The target is an 8-oxo-dGTP diphosphatase from Coriobacteriia, or possibly one domain of it. Enzymes of this kind hydrolyze an oxidized nucleotide before it can be built into DNA. The site is a surface of strands, loops and helices, with a hydrophobic and aromatic region on one side and many acidic side chains on the other.

Target sequence: MSDKNLHVAAAIIVRDGAVLAAQRSHGMKDGWELPGGKLEPGETSEDACRREIREELGLELGVLWPFTTVRHSYPEFGIEMDVFCAPVASDAEPQMLDHEALRWLGRDELLSVDWLPADLEVVRSLGLAWSDVFDSMHM

Starting binder, a helical minibinder of 91 residues: SKEKIEHFLEGQATLLKLYKVPKKKRKELMKDFEKLAKELDPGDPESIKEFSEKVIAKVEEKLPNVYSDPNLGELMADIEDQLDYLPEYLQ

Structure prediction before any mutation:
């Protein structure tokens, strides 16, 4: 019986008061996520976040602000996801290099997509902390 | 038990992405896993064994380098660990 834990980094990418949601392609039922991926050996969560966003969206992130860490369990493995807020310029245009769709969600739209389980926990926390987060990033 | 099977499938989709399986192959594998899951009787140990063997076979079919690529070898080991636990999980 394995108790393996995978370390993941993800980004709350913020443009003009909206957050980027990305639709993961995984068969007949597609869920929405905050973009990110697994850390490589020796990689910090911040470095993994930048690398994954470059690979998946073609974006170079600037300042990363730690937001939260969440955990989710599957049979015989779990994920530990370190989440960063990442403000981007108004003219940032993410590319769909690994996703089926992208949407920018304002505060009142945060629950308008079917988030994957770990991401939903983050999004709920963001909704509750919205003003504090955006005040801290001067947005 | 339907929710447990769906949660197991979501775990497989997550592993395929985290191990960087190409998008097209991830979609094909998940369609195969979902079809196999429709035939699964969670109360029958032989049905679970057959499901597990077919899942492994589908991974080998779609990822023929699974035993030569160390990254995909780790993915297969993780999938096998979950399949080994599946009878207890579906209980």
């Amino acid at each position: 019986m394995s108790d393996k834990n995978l370390h993941v980094a993800a980004a709350i990418i913020v443009r003009d008061g909206a957050v980027l949601a990305a639709q993961r392609s995984h068969g007949m039922k597609d869920g929405w996520e905050l973009p990110g991926g697994k850390l490589e050996p020796g990689e910090t969560s911040e470095d993994a976040c930048r690398r994954e966003i470059r690979e998946e969206l073609g974006l170079e992130l600037g300042v990363l602000w730690p937001f939260t860490t969440v955990r989710h369990s599957y049979p015989e493995f779990g994920i530990e996801m370190d989440v960063f807020c990442a403000p981007v310029a108004s003219d940032a245009e993410p590319q769909m290099l690994d996703h089926e769709a992208l949407r920018w969600l304002g505060r009142d739209e945060l629950l308008s997509v079917d988030w994957l389980p770990a991401d939903l926990e983050v999004v709920r926390s963001l909704g509750l902390a919205w003003s504090d987060v955006f005040d801290s990033m001067h947005m | 038990s339907k929710e447990k099977i769906e949660h197991f499938l979501e775990g497989q989709a997550t592993l395929l992405k985290l191990y960087k399986v190409p998008k097209k192959k991830r979609k094909e594998l998940m369609k195969d896993f979902e079809k196999l899951a429709k035939e699964l009787d969670p109360g029958d140990p032989e049905s679970i064994k057959e499901f597990s063997e077919k899942v492994i076979a589908k991974v080998e079919e779609k990822l023929p380098n699974v035993y030569s690529d160390p990254n995909l070898g780790e993915l297969m080991a993780d999938i096998e660990d979950q399949l080994d636990y599946l009878p207890e999980y579906l209980q």

All structures here are computed models of the binder with its target, and every binding outcome is a prediction from them, not a measurement.

The binder's first helix lies across the site, meeting the target's Tyr74, Phe77 and Val8. Its Lys17 and, in the following loop, Lys20 reach the target's glutamates. The second helix faces the target around Ser25 and Asp98 to Glu100, while the fourth covers the target's Pro75 to Phe77. Each candidate carries one or two substitutions in the binder and is compared with the parent, the best design up to that point.

## Candidate 1: position 88

Changing glutamate 88 to lysine leaves computed binding about the same. The position is on the binder's fourth helix, and neither side chain makes a lasting contact with the target. Reversing a charge here appears to matter little, and the starting design remains the parent.

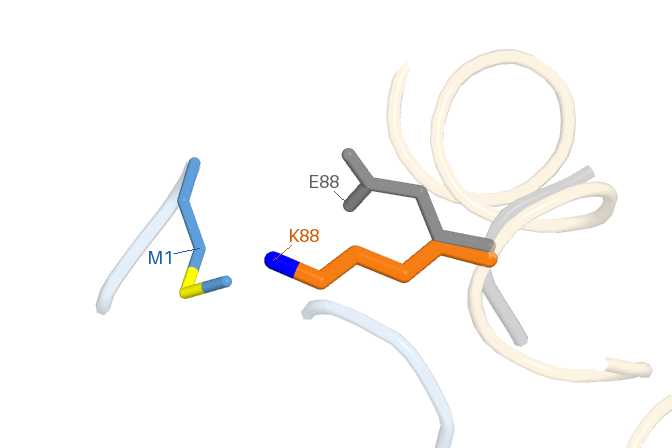
Glutamate 88 to lysine near the target's Met1, with the old side chain in gray, the new one in orange and target residues in blue. Only one of the repeated predictions is pictured each time, with dashes for its possible hydrogen bonds; a bond that most other predictions lack is treated as absent in the text.

## Candidate 2: position 23

The substitution of lysine 23 to leucine, in the second helix, is predicted to strengthen binding. The lysine lies against the target's Asp98, donates a hydrogen bond to the backbone of His99 and forms a salt bridge with Glu100. Leucine gives these up and simply rests against His99. Elsewhere, the binder's Thr14 gains contact with the target's Phe77, while its Glu74 loses a salt bridge to Lys4 and its Gln82 leaves Pro75.

An exposed salt bridge often yields little, since both charges must shed water to form it, and the binder's Lys27 already pairs with Glu100. A helix-favoring leucine against the histidine may be the better bargain. Leu23 is carried forward.

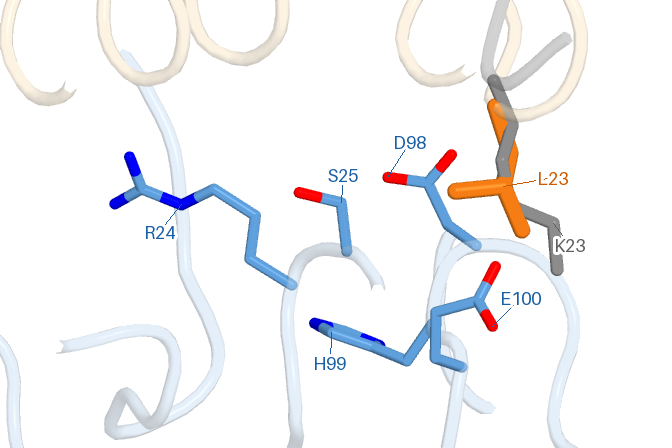
Lysine 23 to leucine, with the target's Arg24, Ser25, Asp98, His99 and Glu100.

## Candidate 3: position 11

With glycine 11 changed to lysine, computed binding goes down sharply. The glycine, in the first helix, only grazes the target's Tyr74 and Phe77, and the lysine variant cannot be placed on the target with confidence. Slight contact need not mean spare room. The absence of a side chain probably lets the helix approach these rings, where a long, charged residue would be hard to accommodate. The parent keeps its glycine.

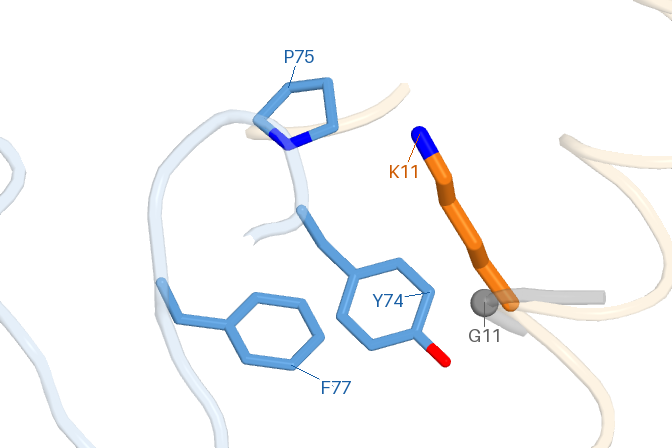
Glycine 11 to lysine, with the target's Tyr74, Pro75 and Phe77.

## Candidate 4: positions 12 and 78

Glutamine 12 to methionine, together with aspartate 78 to lysine, is predicted to improve binding. Position 12, in the first helix, has no persistent target contact before or after. In the fourth helix, Asp78 lies against the target's Lys4 and forms a salt bridge with it, whereas Lys78 merely brushes Lys4 and Leu6. The binder's Gln82 now meets the target's Glu76 and hydrogen bonds to its backbone.

The fourth helix may settle differently once the salt bridge is gone, or methionine may stabilize the binder itself. Neither substitution is tested alone, so the gain belongs to the pair, and both enter the parent.

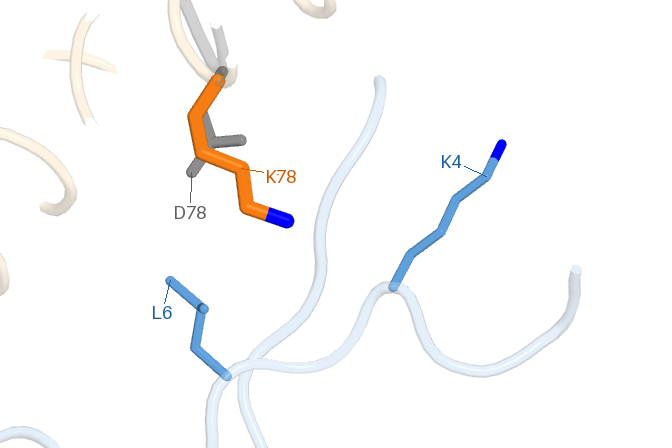
Aspartate 78 to lysine, with the target's Lys4 and Leu6.

## Candidate 5: position 88

Glutamate 88 to lysine, now made in the updated parent, again has no clear effect on predicted binding. Both residues still lack a stable partner on the target. The agreement between two backgrounds suggests that the interface is indifferent to which of these charges sits here, and Glu88 stays.

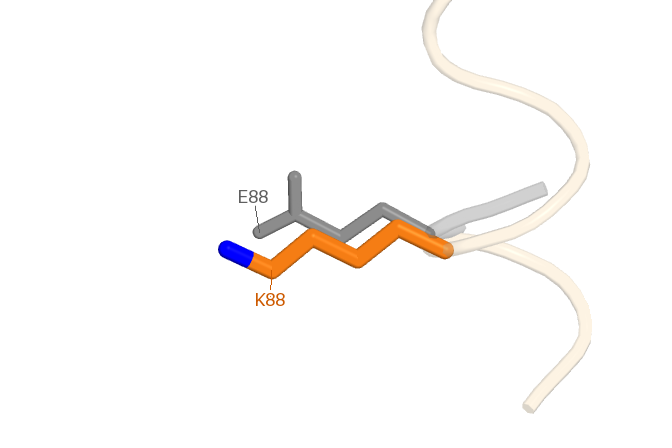
Glutamate 88 to lysine, with no target residue near enough to be drawn.

## Candidate 6: positions 8 and 19

Combining phenylalanine 8 to tyrosine with tyrosine 19 to glutamine is predicted to weaken binding greatly. Both lie in the first helix. Tyr8 makes fuller contact with the target's Pro75 than the phenylalanine does, but Gln19 hardly reaches Lys38, against which Tyr19 rests. The binder's Leu18 also loses Lys38, and its Gln82 leaves Glu76 to hydrogen bond with the backbone of Pro75.

An aromatic ring offers a broad face to a lysine's hydrocarbon chain, which glutamine cannot match. Loosening around Lys38 is thus a plausible cause, although the two substitutions are not separated. Neither is kept.

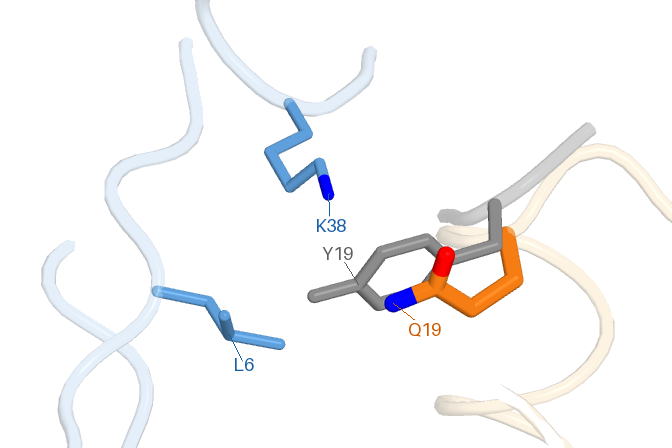
Tyrosine 19 to glutamine, with the target's Leu6 and Lys38.

## Candidate 7: position 80

Computed binding goes up when the fourth helix takes the substitution glutamate 80 to lysine. Neither residue makes a sustained contact with the target, so the contacts do not explain the result. A more positive binder might suit the acidic site, but the same reversal at position 88 makes no difference, so net charge alone is an incomplete account. Lys80 becomes part of the parent.

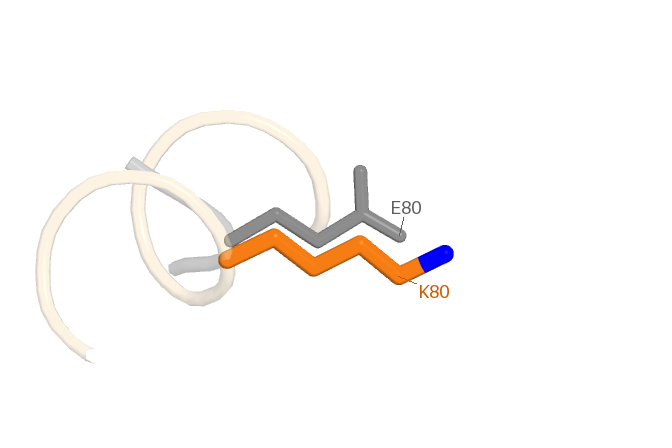
Glutamate 80 to lysine, with no target residue within drawing range.

## Candidate 8: position 19

On its own, tyrosine 19 to lysine is predicted to impair binding severely. The parent's ring lies along the target's Lys38, while the variant yields no reliable model of the complex. Lysine removes the flat surface and would bring a positive charge close to another. Since the candidate with Gln19 also fares badly, loss of the ring is the simplest shared explanation. Tyr19 is retained.

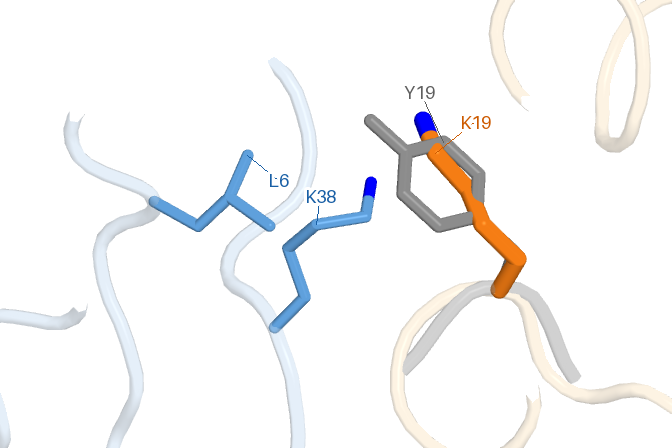
Tyrosine 19 to lysine, laid onto the parent's pose, with the target's Leu6 and Lys38.

## Candidate 9: positions 14 and 26

Threonine 14 to glutamate and arginine 26 to alanine together bring a large fall in computed binding. In the first helix, Thr14 hydrogen bonds to the target's Arg24 and Tyr74 and nestles against Tyr74 and Phe77. Glutamate still touches the rings but makes neither bond. In the second helix, Arg26 holds the target's Asp98 by a salt bridge and a backbone hydrogen bond, and alanine loses both.

The disturbance spreads, as the binder's His7 loses its bond to His72 and its Glu10 lets go of Tyr74's hydrogen bond and of Leu116. A new salt bridge from the binder's Lys20 to Glu56 evidently does not compensate. Either a carboxylate beside aromatic rings or the missing arginine could be responsible, and the parent is unchanged.

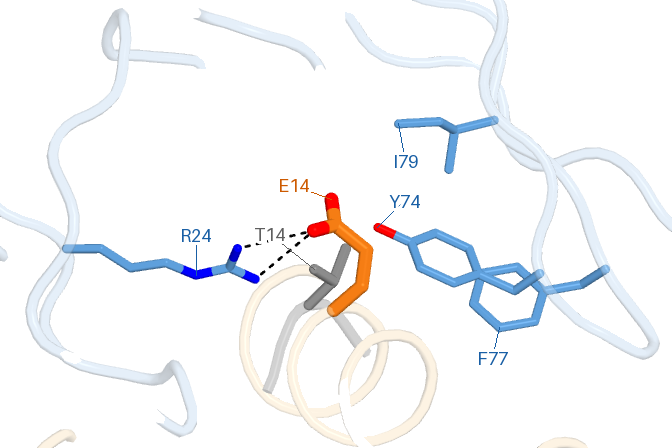
Threonine 14 to glutamate, with the target's Arg24, Tyr74, Phe77 and Ile79.

## Candidate 10: position 7

Predicted binding weakens with the substitution of histidine 7 to phenylalanine, early in the first helix. Histidine hydrogen bonds to the target's His72 and to the backbone of Ser73 while lying against Tyr74. Phenylalanine touches His72, Tyr74 and Pro75, but its ring has no nitrogen with which to form those bonds. The extra nonpolar contact seems a poor exchange at this polar strand edge, and His7 stays.

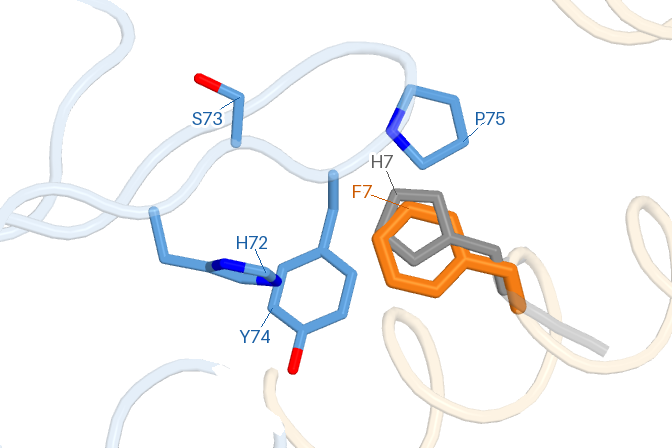
Histidine 7 to phenylalanine, with the target's His72, Ser73, Tyr74 and Pro75.

## Candidate 11: position 8

Phenylalanine 8 to tryptophan leaves predicted binding essentially level. In the current parent the phenylalanine rests on the target's Pro75, and tryptophan does the same. Aromatic rings pair well with proline, but the larger ring finds no further partner, which may be why it adds nothing. It is not adopted.

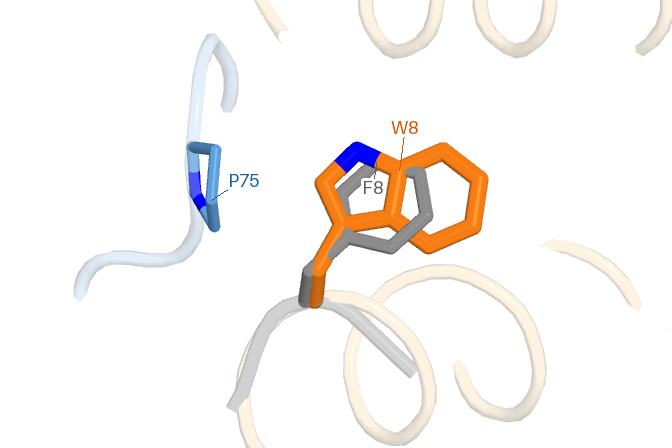
Phenylalanine 8 to tryptophan, with the target's Pro75.

## Candidate 12: positions 6 and 8

Glutamate 6 to phenylalanine, paired with phenylalanine 8 to isoleucine, produces little change in computed binding. Glu6, in the first helix, only skims the target's Met28, whereas Phe6 lies against both Met28 and Lys29. Ile8 maintains contact with Pro75, which the binder's His7 now also reaches. However, hydrogen bonds are lost from the binder's His7 to His72, Glu10 to Tyr74 and Gln82 to the Glu76 backbone. New nonpolar contact and lost polar contact may roughly cancel, and the parent stands.

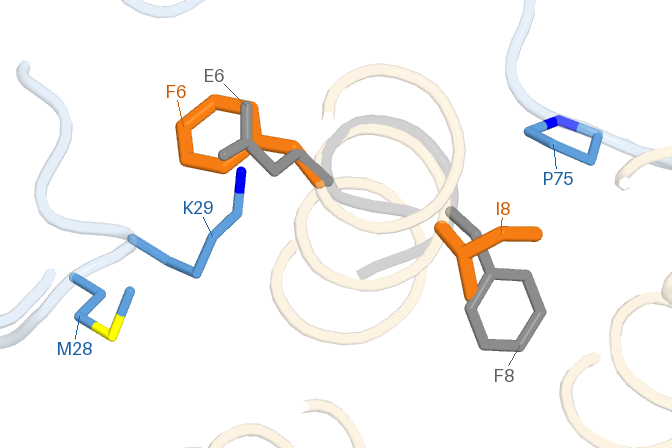
Glutamate 6 to phenylalanine and phenylalanine 8 to isoleucine, with the target's Met28, Lys29 and Pro75.

## Candidate 13: positions 15 and 89

The pair leucine 15 to phenylalanine and tyrosine 89 to glutamate is predicted to weaken binding markedly. Leu15, in the first helix, contacts the target's Phe77, and Phe15 reaches Leu6 as well. Glu89, in the fourth helix, still touches Pro75, as the tyrosine does. Meanwhile the binder's Thr14 loses Phe77, its Leu23 loses His99, and its Gln82 shifts its backbone hydrogen bond from Glu76 to Pro75.

The bulkier residue at 15 may pry neighboring contacts apart, and glutamate is a poorer cover for proline than a ring, particularly near the target's Glu76. Their shares cannot be told apart, and both are discarded.

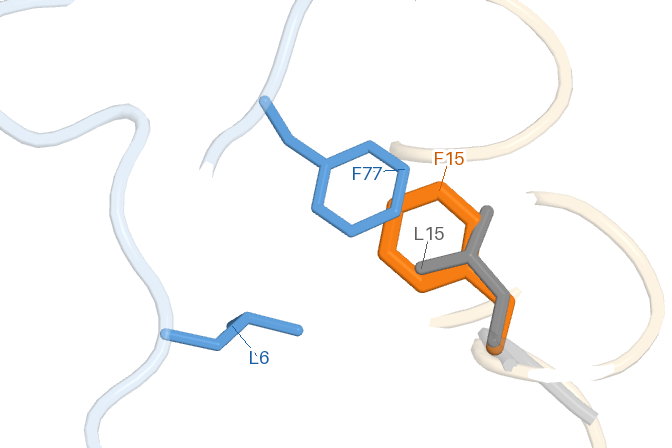
Leucine 15 to phenylalanine, with the target's Leu6 and Phe77.

## Candidate 14: positions 26 and 82

Computed binding drops steeply with arginine 26 to leucine and glutamine 82 to tryptophan. In the parent, Arg26 grips the target's Asp98, and Gln82 fits against Glu76 and Phe77 while bonding to the Glu76 backbone. No trustworthy pose emerges for the variant. Leucine cannot pair with an aspartate, and tryptophan may be too large for the glutamine's space. Both candidates lacking Arg26 do poorly, but each has a second substitution, so the arginine's importance remains an inference. The parent keeps both residues.

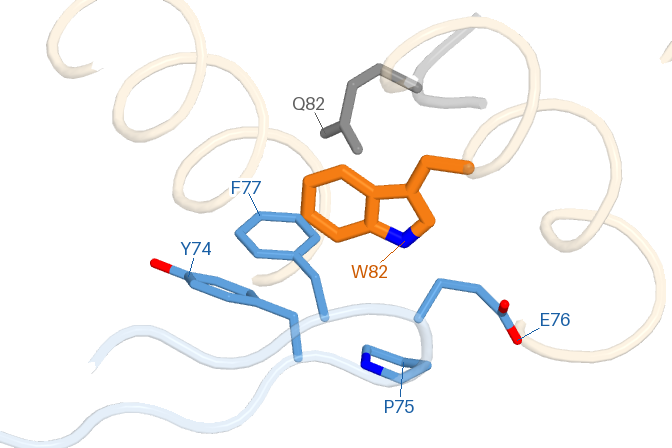
Glutamine 82 to tryptophan, with the target's Tyr74, Pro75, Glu76 and Phe77.

## Candidate 15: position 8

Changing phenylalanine 8 to methionine is predicted to neither strengthen nor weaken binding appreciably. Methionine makes only glancing contact with the target's Pro75, and the binder's Gln82 loses its hold on Glu76. Apparently neither contact is decisive. Position 8 seems to accept hydrophobic side chains of several shapes, and Phe8 remains.

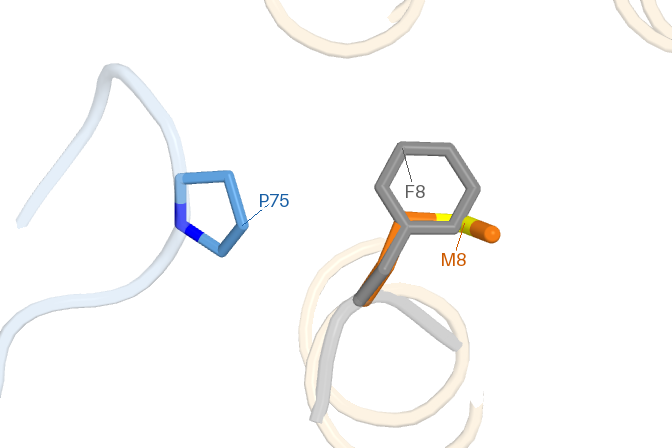
Phenylalanine 8 to methionine, with the target's Pro75.

## Candidate 16: position 20

Lysine 20 to phenylalanine is predicted to impair binding heavily. From the loop after the first helix, the lysine forms salt bridges with the target's Glu52 and Glu55, despite the like charge of Arg51 nearby. With phenylalanine, the modeled complex has no dependable arrangement. A nonpolar ring would probably shield these carboxylates from water without offering a countercharge. Lys20 is preserved.

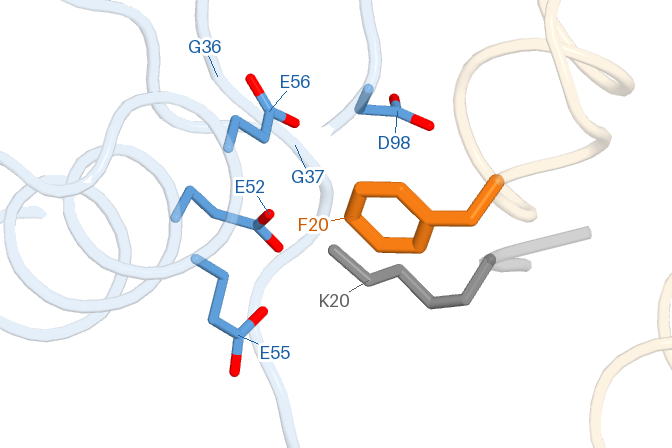
Lysine 20 to phenylalanine, with the target's Gly36, Gly37, Glu52, Glu55, Glu56 and Asp98.

## The resulting design

The best design overall is candidate 7, which carries glutamine 12 to methionine, lysine 23 to leucine, aspartate 78 to lysine and glutamate 80 to lysine. Its interface is modeled with confidence, and its predicted binding is far stronger than that of the starting design.

Final sequence: SKEKIEHFLEGMATLLKLYKVPLKKRKELMKDFEKLAKELDPGDPESIKEFSEKVIAKVEEKLPNVYSDPNLGELMAKIKDQLDYLPEYLQ

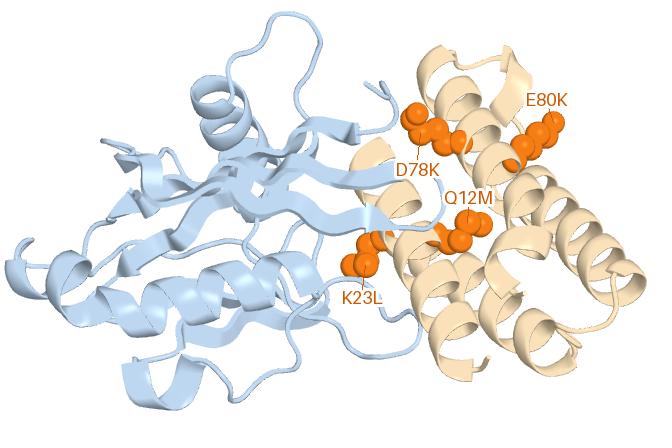
The whole final complex, with the target in pale blue, the binder in pale orange and the side chains that differ from the start as orange spheres.

## What the target wants from a binder

The predictions favor a first helix that fits closely against the target's Tyr74 and Phe77. On the binder, this means glycine at 11, a hydrogen-bonding histidine at 7 and an aromatic ring at 19 beside the target's Lys38. Thr14 and Leu15 also appear worth keeping, though they are changed only in pairs. Leu18, never varied, covers the target's Val8, Gly37 and Lys38.

The acidic side favors positive partners, most clearly the binder's Lys20 for Glu52 and Glu55, and probably Arg26 for Asp98. The models also pair the untested Lys17 with Glu33 and Glu56, and Lys27 with Glu100. Position 23 is an exception, where leucine against His99 is preferred to lysine. On the fourth helix, the binder's Gln82, Tyr85 and Tyr89 cover the target's Pro75 to Phe77. Lys80 and the pair of Met12 and Lys78 are favored despite little direct contact, while positions 8 and 88 tolerate change without gain.

The predictions argue against a long, charged side chain at 11, removing the ring at 19, and replacing the polar groups at 7 or 20 with a nonpolar ring. Added contact does not by itself raise computed binding, especially when it comes at the expense of well-placed hydrogen bonds.